Side-chain changes in a nanobody against a Corynebacterium HMA domain

The starting design was a 117-residue nanobody, modelled as lying across a helix and a neighbouring strand of its target, an HMA domain-containing protein from Corynebacterium.

Target sequence: MTKNYSISGPSTEAAVDSLVDEVQLVRGIHTVDVDLENGRLTVSGEDFSGEEILQAIATAGYTLTNE

Starting nanobody: QLQLVESGGGLVQAGGSLRLSCTASGSMRYMGWFRQGPGKEREFVAVIRTTGGRPYYVDSVKGRFTISRDNAKNTLYLQMNSLKSEDTAVYYCAALSRYNRRDADYWGKGTRVTVSS

Here is the predicted structure of the unmutated complex.
């Protein structure tokens, strides 16, 4: 299962690393790819909760953007 | 082009310890360990970010294995304590450009660890 999120937030390596840290804690996550040039977070895994991903994004200081 | 050479594998009794080393010709954002047991698929063990931060572990090794890195020597370590028979595997050093528990961009040739009861 692969999901994409449109996000906005800090562009530093430390901030991106913190986003990966929070997202990887969600049960079932296997891969995390952050592309801030395109404002995109891509996650893959099995049986993971979309609500928990949204919480991880917010905890890391990022916001969802509309598309 | 990135070369990874593992060492430190061997035969050890259950409850024992081993320390694996991986000497790298360079680095990537993540470096880690995977393993493949007899007749099994390769599985993620641990990964660390080369710039620092919290290591990531598969649940079955948490509290028993510690991944670390010597940045000056480009050497990755895996300290394996309280070894169990299910830890028997070929252990592969890996380098990754992004967080990935399923695959890596570069692989070592592996070092064999056998845990006897």
């Amino acid at each position: 299962m692969t999901k994409n999120y449109s996000i906005s937030g800090p562009s530093t390596e430390a901030a991106v690393d913190s986003l990966v840290d929070e997202v990887q804690l969600v049960r079932g996550i296997h891969t995390v790819d952050v592309d801030l040039e395109n404002g995109r977070l891509t996650v893959s895994g099995e049986d993971f909760s979309g609500e928990e991903i949204l919480q991880a994004i917010a905890t890391a200081g990022y916001t969802l953007t509309n598309e | 082009q990135l070369q990874l050479v593992e060492s430190g594998g061997g035969l050890v009794q259950a409850g024992g310890s081993l320390r694996l080393s991986c000497t790298a010709s360079g680095s990537m954002r993540y470096m880690g360990w995977f393993r493949q047991g007899p007749g099994k698929e390769r599985e993620f063990v641990a990964v660390i970010r080369t710039t620092g931060g919290r290591p990531y572990y598969v649940d079955s090794v948490k509290g028993r294995f510690t991944i670390s890195r010597d940045n000056a020597k480009n050497t990755l370590y895996l300290q394996m304590n309280s070894l169990k028979s299910e830890d028997t595997a070929v252990y592969y050093c890996a380098a990754l450009s992004r967080y990935n528990r399923r695959d890596a961009d570069y692989w070592g040739k592996g070092t064999r660890v056998t845990v006897s009861s």

All structures, and the effect of every mutation, were computed rather than measured. Residues are numbered sequentially, not by an antibody scheme.

Along the helix, binder Arg29 formed a salt bridge with target Asp17, binder Arg49 paired with Asp17 and Asp21, and binder Tyr56 lay against Asp21 and Gln24. The nanobody's CDR3 loop followed the strand, where Tyr99 and Arg101 made main-chain hydrogen bonds with target Val32 and His30, respectively. On either side, binder Arg98 paired with target Asp33 and binder Arg102 with target Glu46. Each mutant was made from, and compared with, the best design so far, called the incumbent.

(1) Tyrosine in place of binder Arg101 ranked worse than the starting design. The arginine had rested against target His30 and shared a backbone hydrogen bond with it. Tyrosine has the same backbone groups, so the side chain probably mattered, but the mutant could not be placed reliably enough to show how.

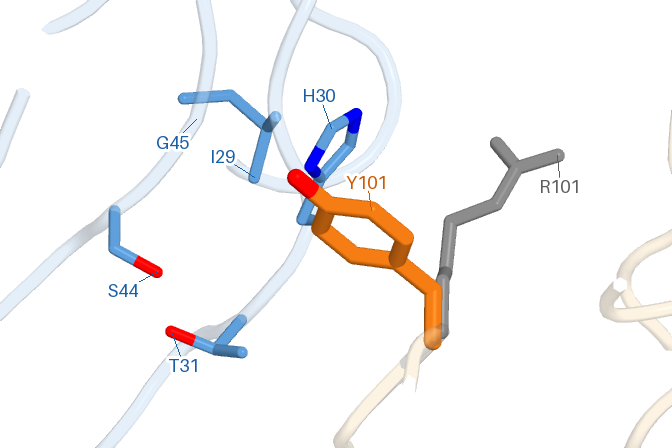
Tyrosine (orange) in place of Arg101 (gray), overlaid on the earlier pose, with target Ile29, His30 and Thr31 in blue. Here and below, any dashes link polar atoms that lie close in one sampled model; the discussion ignores those that don't recur across predictions.

(2) With threonine in place of Tyr99, the nanobody was predicted to bind more weakly. The tyrosine had spanned both halves of the site, touching target Val20 and Gln24 on the helix and His30, Thr31 and Val32 on the strand. No dependable pose emerged, and threonine was presumably too short to cover that surface.

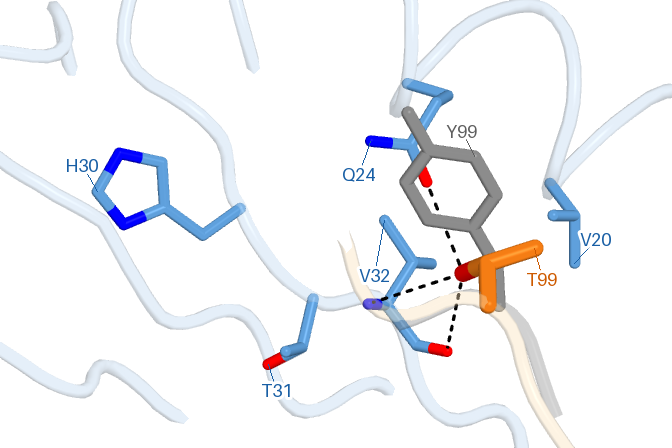
Threonine in place of Tyr99, with target Val20, Gln24, His30, Thr31 and Val32.

(3) Glutamate in place of Arg49, together with tyrosine in place of Arg102, ranked worse. These arginines had supplied salt bridges to target Asp17 and Asp21 and to Glu46, respectively. A carboxylate facing the aspartates would likely be repelled, but the mutant's placement was uncertain and neither mutation was tested alone.

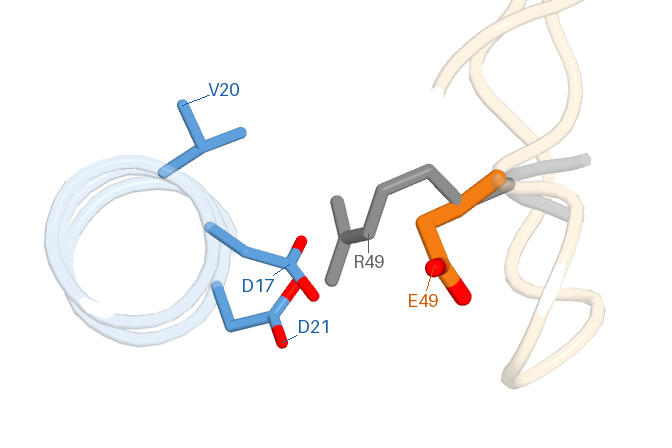
Glutamate in place of Arg49, with target Asp17, Val20 and Asp21.

(4) Tryptophan in place of Tyr56 was predicted to bind more tightly, and this mutant became the incumbent. The tyrosine had hydrogen-bonded to target Asp21 and lain against Asp21 and Gln24, whereas the tryptophan only grazed Gln24. Elsewhere, binder Arg101 gained hydrogen bonds to target Gln24 and the backbone of Ile29. The benefit may therefore have been indirect, with the larger ring altering how the nanobody sat.

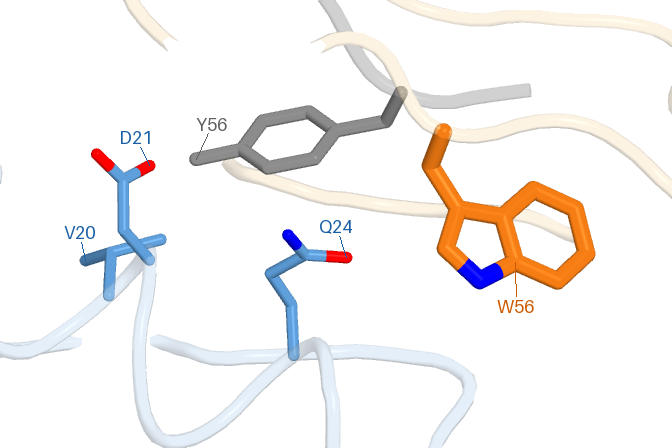
Tryptophan in place of Tyr56, with target Val20, Asp21 and Gln24.

(5) Tyrosine in place of Arg98 left the ranking essentially unchanged and was not kept. The ring still lay against target Asp33 but could not form the salt bridge. Binder Arg29 and Thr51 gained hydrogen bonds to the target's Glu13 backbone and Asp17, respectively, and Trp56 settled onto target Gln24, while Arg101 lost its bonds to that glutamine. Gains and losses apparently cancelled.

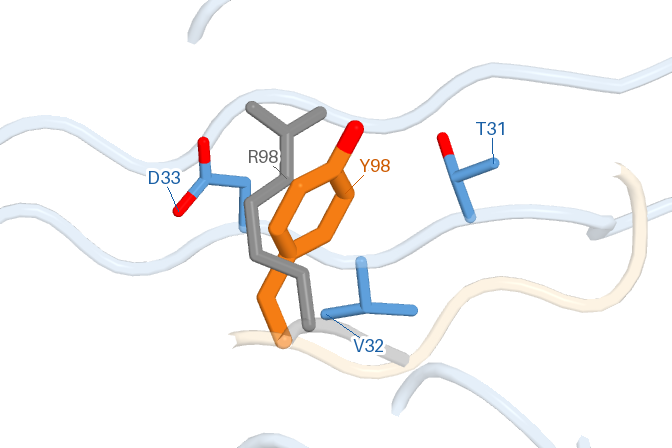
Tyrosine in place of Arg98, with target Thr31, Val32 and Asp33.

(6) A mutant with asparagine in place of Arg49 and glutamate in place of Arg102 ranked worse. The former arginine had paired with target Asp17 and Asp21, and the latter had hydrogen-bonded to His30. Losing so much positive charge may have been costly against an acidic target, though there was no trustworthy pose to show either mutation's part.

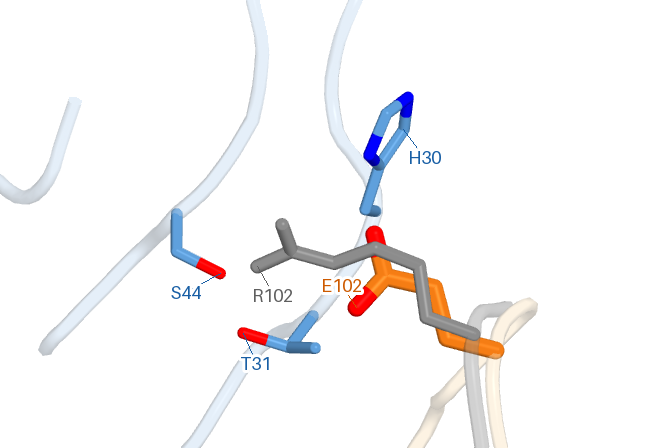
Glutamate in place of Arg102, with target His30, Thr31 and Ser44.

(7) Predicted binding was far weaker with tyrosine in place of Asn100. The asparagine had sat against target Thr31, between the binder residues whose backbones bonded to the strand. The mutant had no reliable placement; a bulky ring may simply not have fitted where the chains ran so close together.

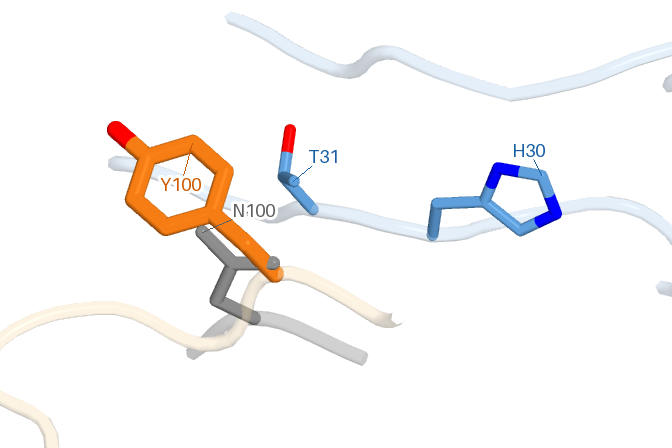
Tyrosine in place of Asn100, overlaid on the earlier pose, with target His30 and Thr31.

(8) Asparagine in place of Arg49, combined with histidine in place of Thr51, ranked better, and both mutations were carried forward. Asn49 gave up the arginine's salt bridges but hydrogen-bonded to target Glu13 and Asp17. His51 lay against Glu13, whereas the threonine had only brushed Asp17. Binder Arg54 now formed a salt bridge with target Asp21, and both it and Trp56 met Asp17, although Arg29 lost its bridge to Asp17 and Arg101 its bonds to the Gln24 and Ile29 backbones. Neutral hydrogen-bond donors can suit carboxylates, and Arg54 seemed to take over the charge pairing, but the credit belonged to the mutations jointly.

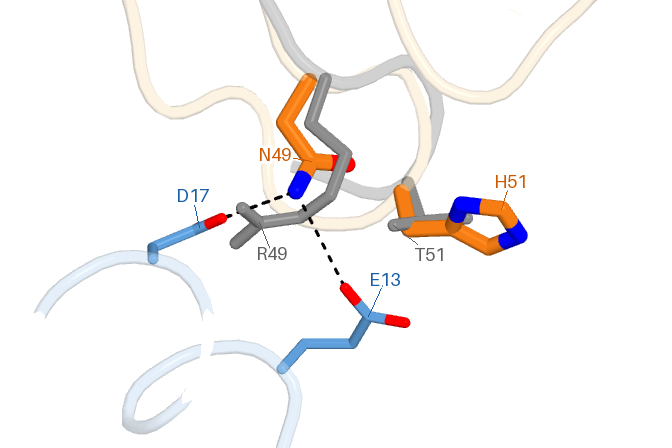
Asparagine in place of Arg49 and histidine in place of Thr51, with the old binder overlaid on the new pose beside target Glu13 and Asp17.

(9) Leucine in place of Arg101 ranked far worse than the new incumbent. The arginine's steady contact had been a backbone hydrogen bond with target His30, which leucine could also make, so the contacts did not explain the loss. As with tyrosine here, the pose was uncertain, and the missing charge or polar reach may have been responsible.

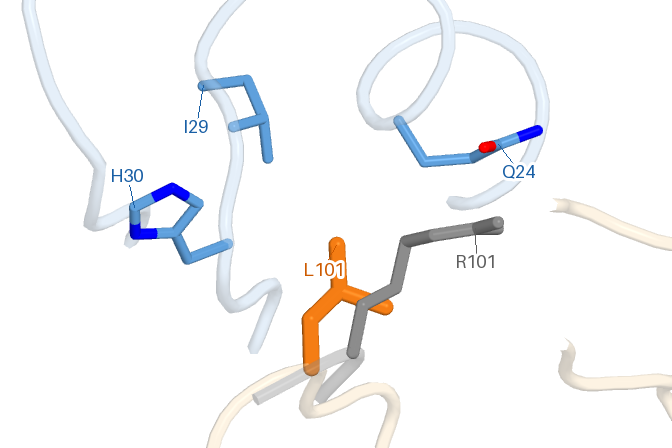
Leucine in place of Arg101, with target Gln24, Ile29 and His30.

(10) With tyrosine in place of Trp56 and glutamate in place of Arg102, the nanobody was predicted to bind more weakly. The tryptophan had by now covered target Asp17, Val20 and Gln24 and hydrogen-bonded to Asp21; the tyrosine merely lay against Asp21 and Gln24. Glu102 kept the contact with target His30 and added a hydrogen bond. Among other shifts, binder Asn49 lost its bond to Glu13. Either reduced coverage of the helix or added negative charge could have accounted for the decline.

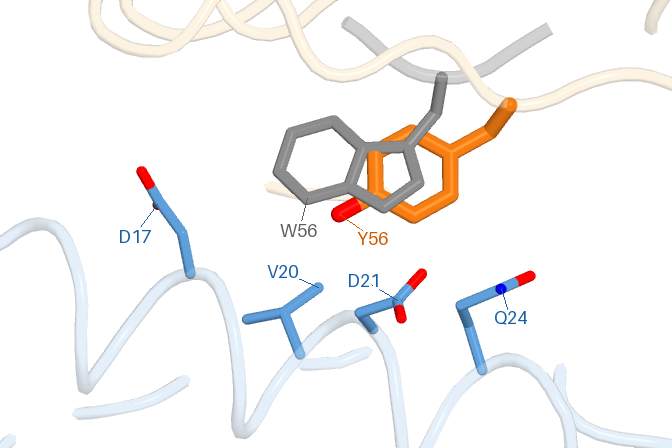
Tyrosine in place of Trp56, with target Asp17, Val20, Asp21 and Gln24.

(11) Phenylalanine in place of Arg54 ranked far worse. The arginine had lain along target Asp17 and formed a salt bridge with Asp21. A nonpolar ring offers such carboxylates neither charge nor hydrogen bonds, which may be why no convincing complex was obtained.

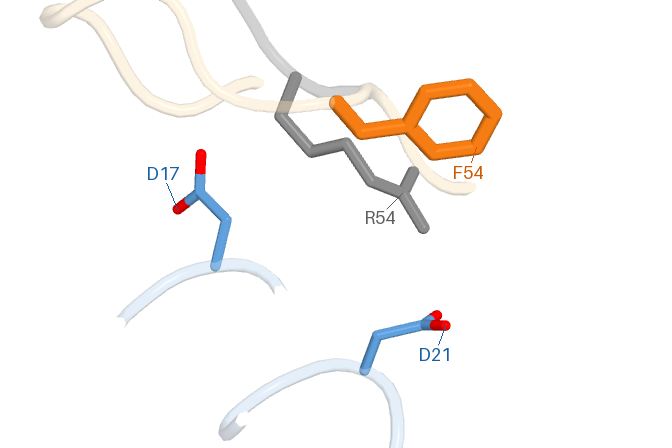
Phenylalanine in place of Arg54, overlaid on the earlier pose, with target Asp17 and Asp21.

(12) Asparagine in place of Tyr99 was predicted to bind far more weakly. The tyrosine had contacted target Val20, Gln24 and Val32, hydrogen-bonding to Gln24 and the Val32 backbone. Like threonine earlier, this small polar residue left the pose unresolved, suggesting that the valines needed a large ring to cover them.

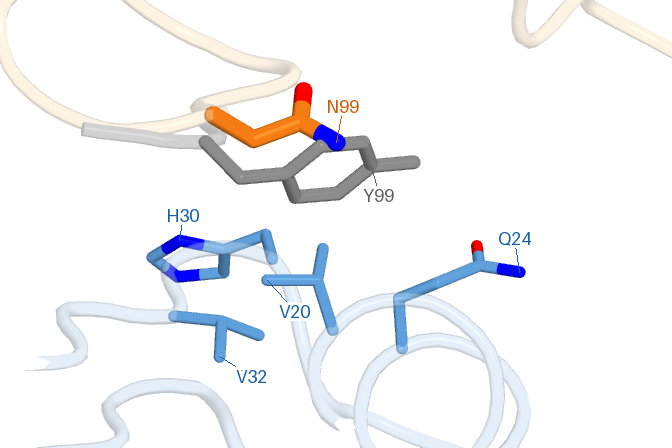
Asparagine in place of Tyr99, overlaid on the earlier pose, with target Val20, Gln24, His30 and Val32.

(13) Tyrosine in place of Arg98 ranked better and joined the incumbent. The salt bridge with target Asp33 was lost, as was a hydrogen bond from binder Asn100 to Thr31, but the ring lay along Val32 as well as Thr31 and Asp33. Broader contact with the strand plausibly outweighed the lost charge pair. The same mutation had been neutral before Asn49 and His51 were present, so its value depended on the rest of the interface.

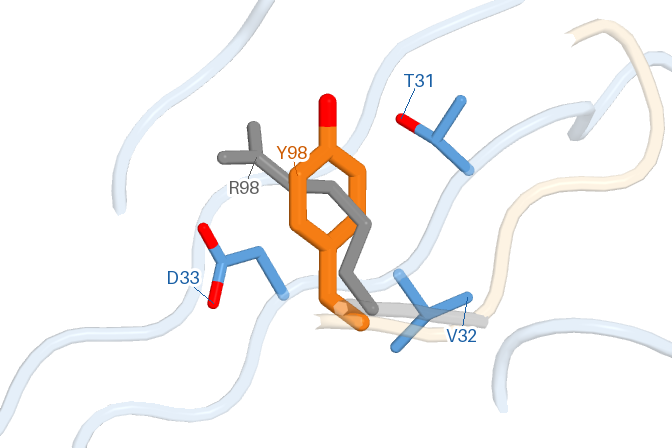
Tyrosine in place of Arg98, with target Thr31, Val32 and Asp33.

(14) Glutamates in place of both Arg54 and Tyr98 gave a mutant that ranked far worse. Position 54 had faced target Asp17 and Asp21, and position 98 the strand from Thr31 to Asp33. Repulsion was plausible at either site, but the mutant lacked a credible pose and the effects could not be separated.

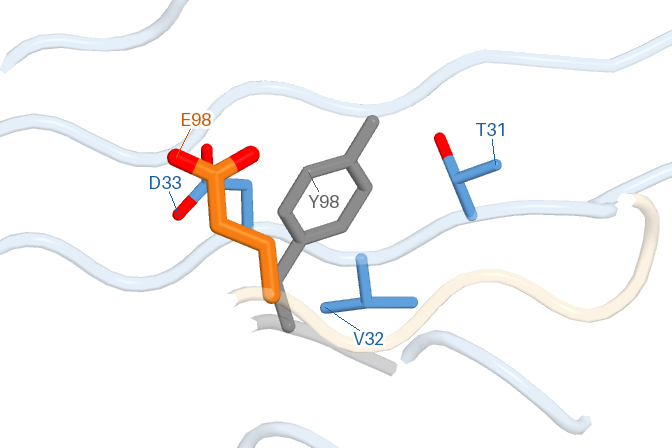
Glutamate in place of Tyr98, overlaid on the earlier pose, with target Thr31, Val32 and Asp33.

(15) Much weaker binding was predicted for threonine in place of Arg54. The short side chain made no lasting contact where arginine had reached target Asp17 and Asp21. Binder Asn49 and His51 also lost interactions with Glu13, and Trp56 with Asp17. New bonds from binder Arg29 and Arg101 did not compensate, suggesting that Arg54 had helped hold its whole loop against the helix.

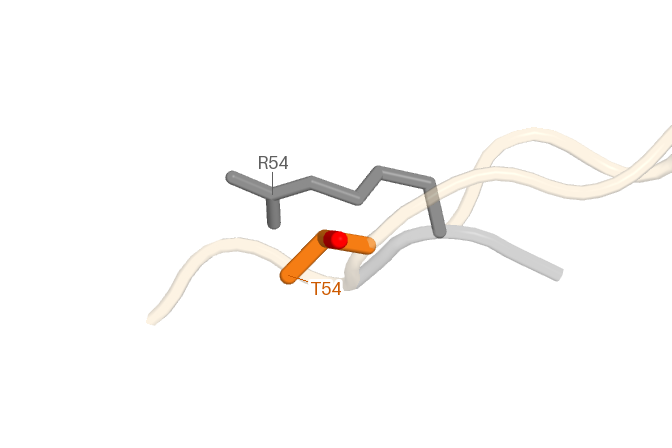
Threonine in place of Arg54, with the old binder overlaid on the new pose and no target residue near enough to draw.

(16) Phenylalanine in place of binder Tyr30 ranked far worse. The tyrosine had only skimmed target Val20, yet removing its hydroxyl left the complex without a reliable pose. The contacts did not explain this; the hydroxyl may have supported the nanobody's own loops.

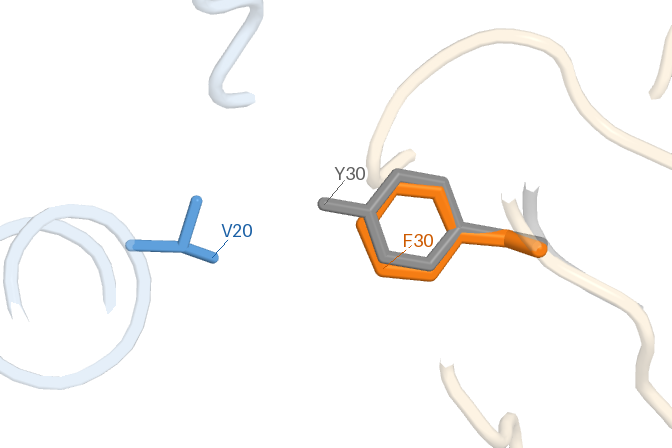
Phenylalanine in place of binder Tyr30, with target Val20.

(17) With threonine in place of Pro55, the nanobody was predicted to bind far more weakly. Neither residue touched the target consistently. Binder Asn49 lost its hydrogen bond to Glu13 and Trp56 its contact with Asp17, although Arg29 and Arg54 gained contacts on the helix. Proline restricts the backbone and may have positioned its neighbours, Arg54 and Trp56.

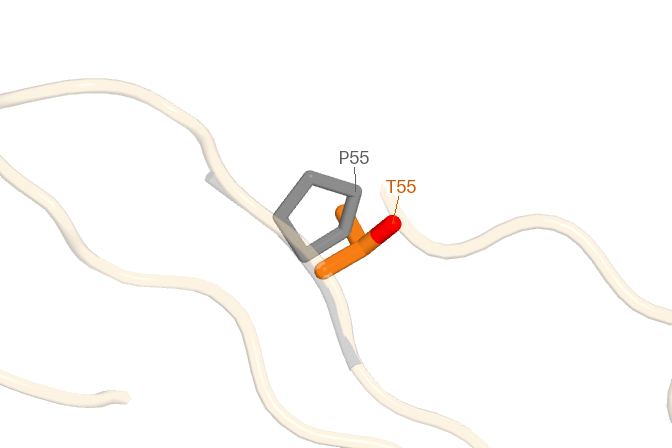
Threonine in place of Pro55, with no target residue near enough to draw.

The best design was mutant 13, which ranked far better than the start and had a confidently predicted interface. It carried asparagine in place of Arg49, histidine in place of Thr51, tryptophan in place of Tyr56 and tyrosine in place of Arg98.

Final nanobody: QLQLVESGGGLVQAGGSLRLSCTASGSMRYMGWFRQGPGKEREFVAVINTHGGRPWYVDSVKGRFTISRDNAKNTLYLQMNSLKSEDTAVYYCAALSYYNRRDADYWGKGTRVTVSS

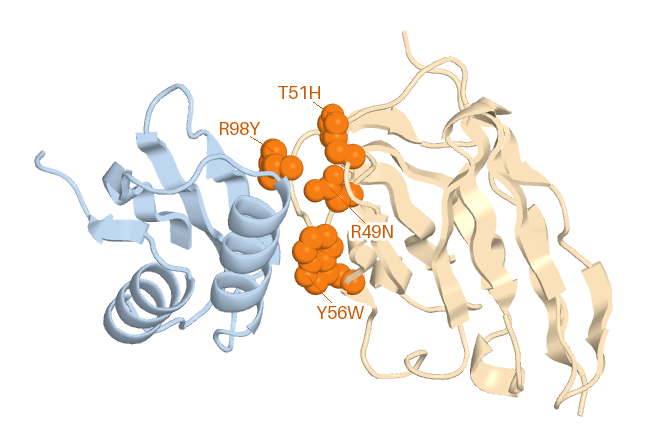
The final complex, with the target pale blue, the binder pale orange and side chains that differ from the start as orange spheres.

Against the target's acidic helix, the predictions favored hydrogen-bond donors backed by a well-placed positive charge. Binder Asn49 and His51 together engaged target Glu13 and Asp17, with Arg29 also pairing with Glu13. Position 54 called for a long cationic side chain to reach Asp21, and position 56 for a broad ring over Asp17, Val20 and Gln24.

Along the strand, they favored tyrosine at binder position 99 to cover target Val20 and Val32, and tyrosine at 98 once Asn49 and His51 were present. Backbone pairing from positions 99 and 101 persisted, with compact Asn100 between them and arginines at 101 and 102 beside target His30, although 102 was never varied alone.

The predictions disfavored small polar residues at binder position 99, a bulky ring at 100, uncharged replacements at 54 or 101, and every double mutant that introduced glutamate. They also favored keeping binder Tyr30 and Pro55, which mattered greatly despite making little or no contact with the target.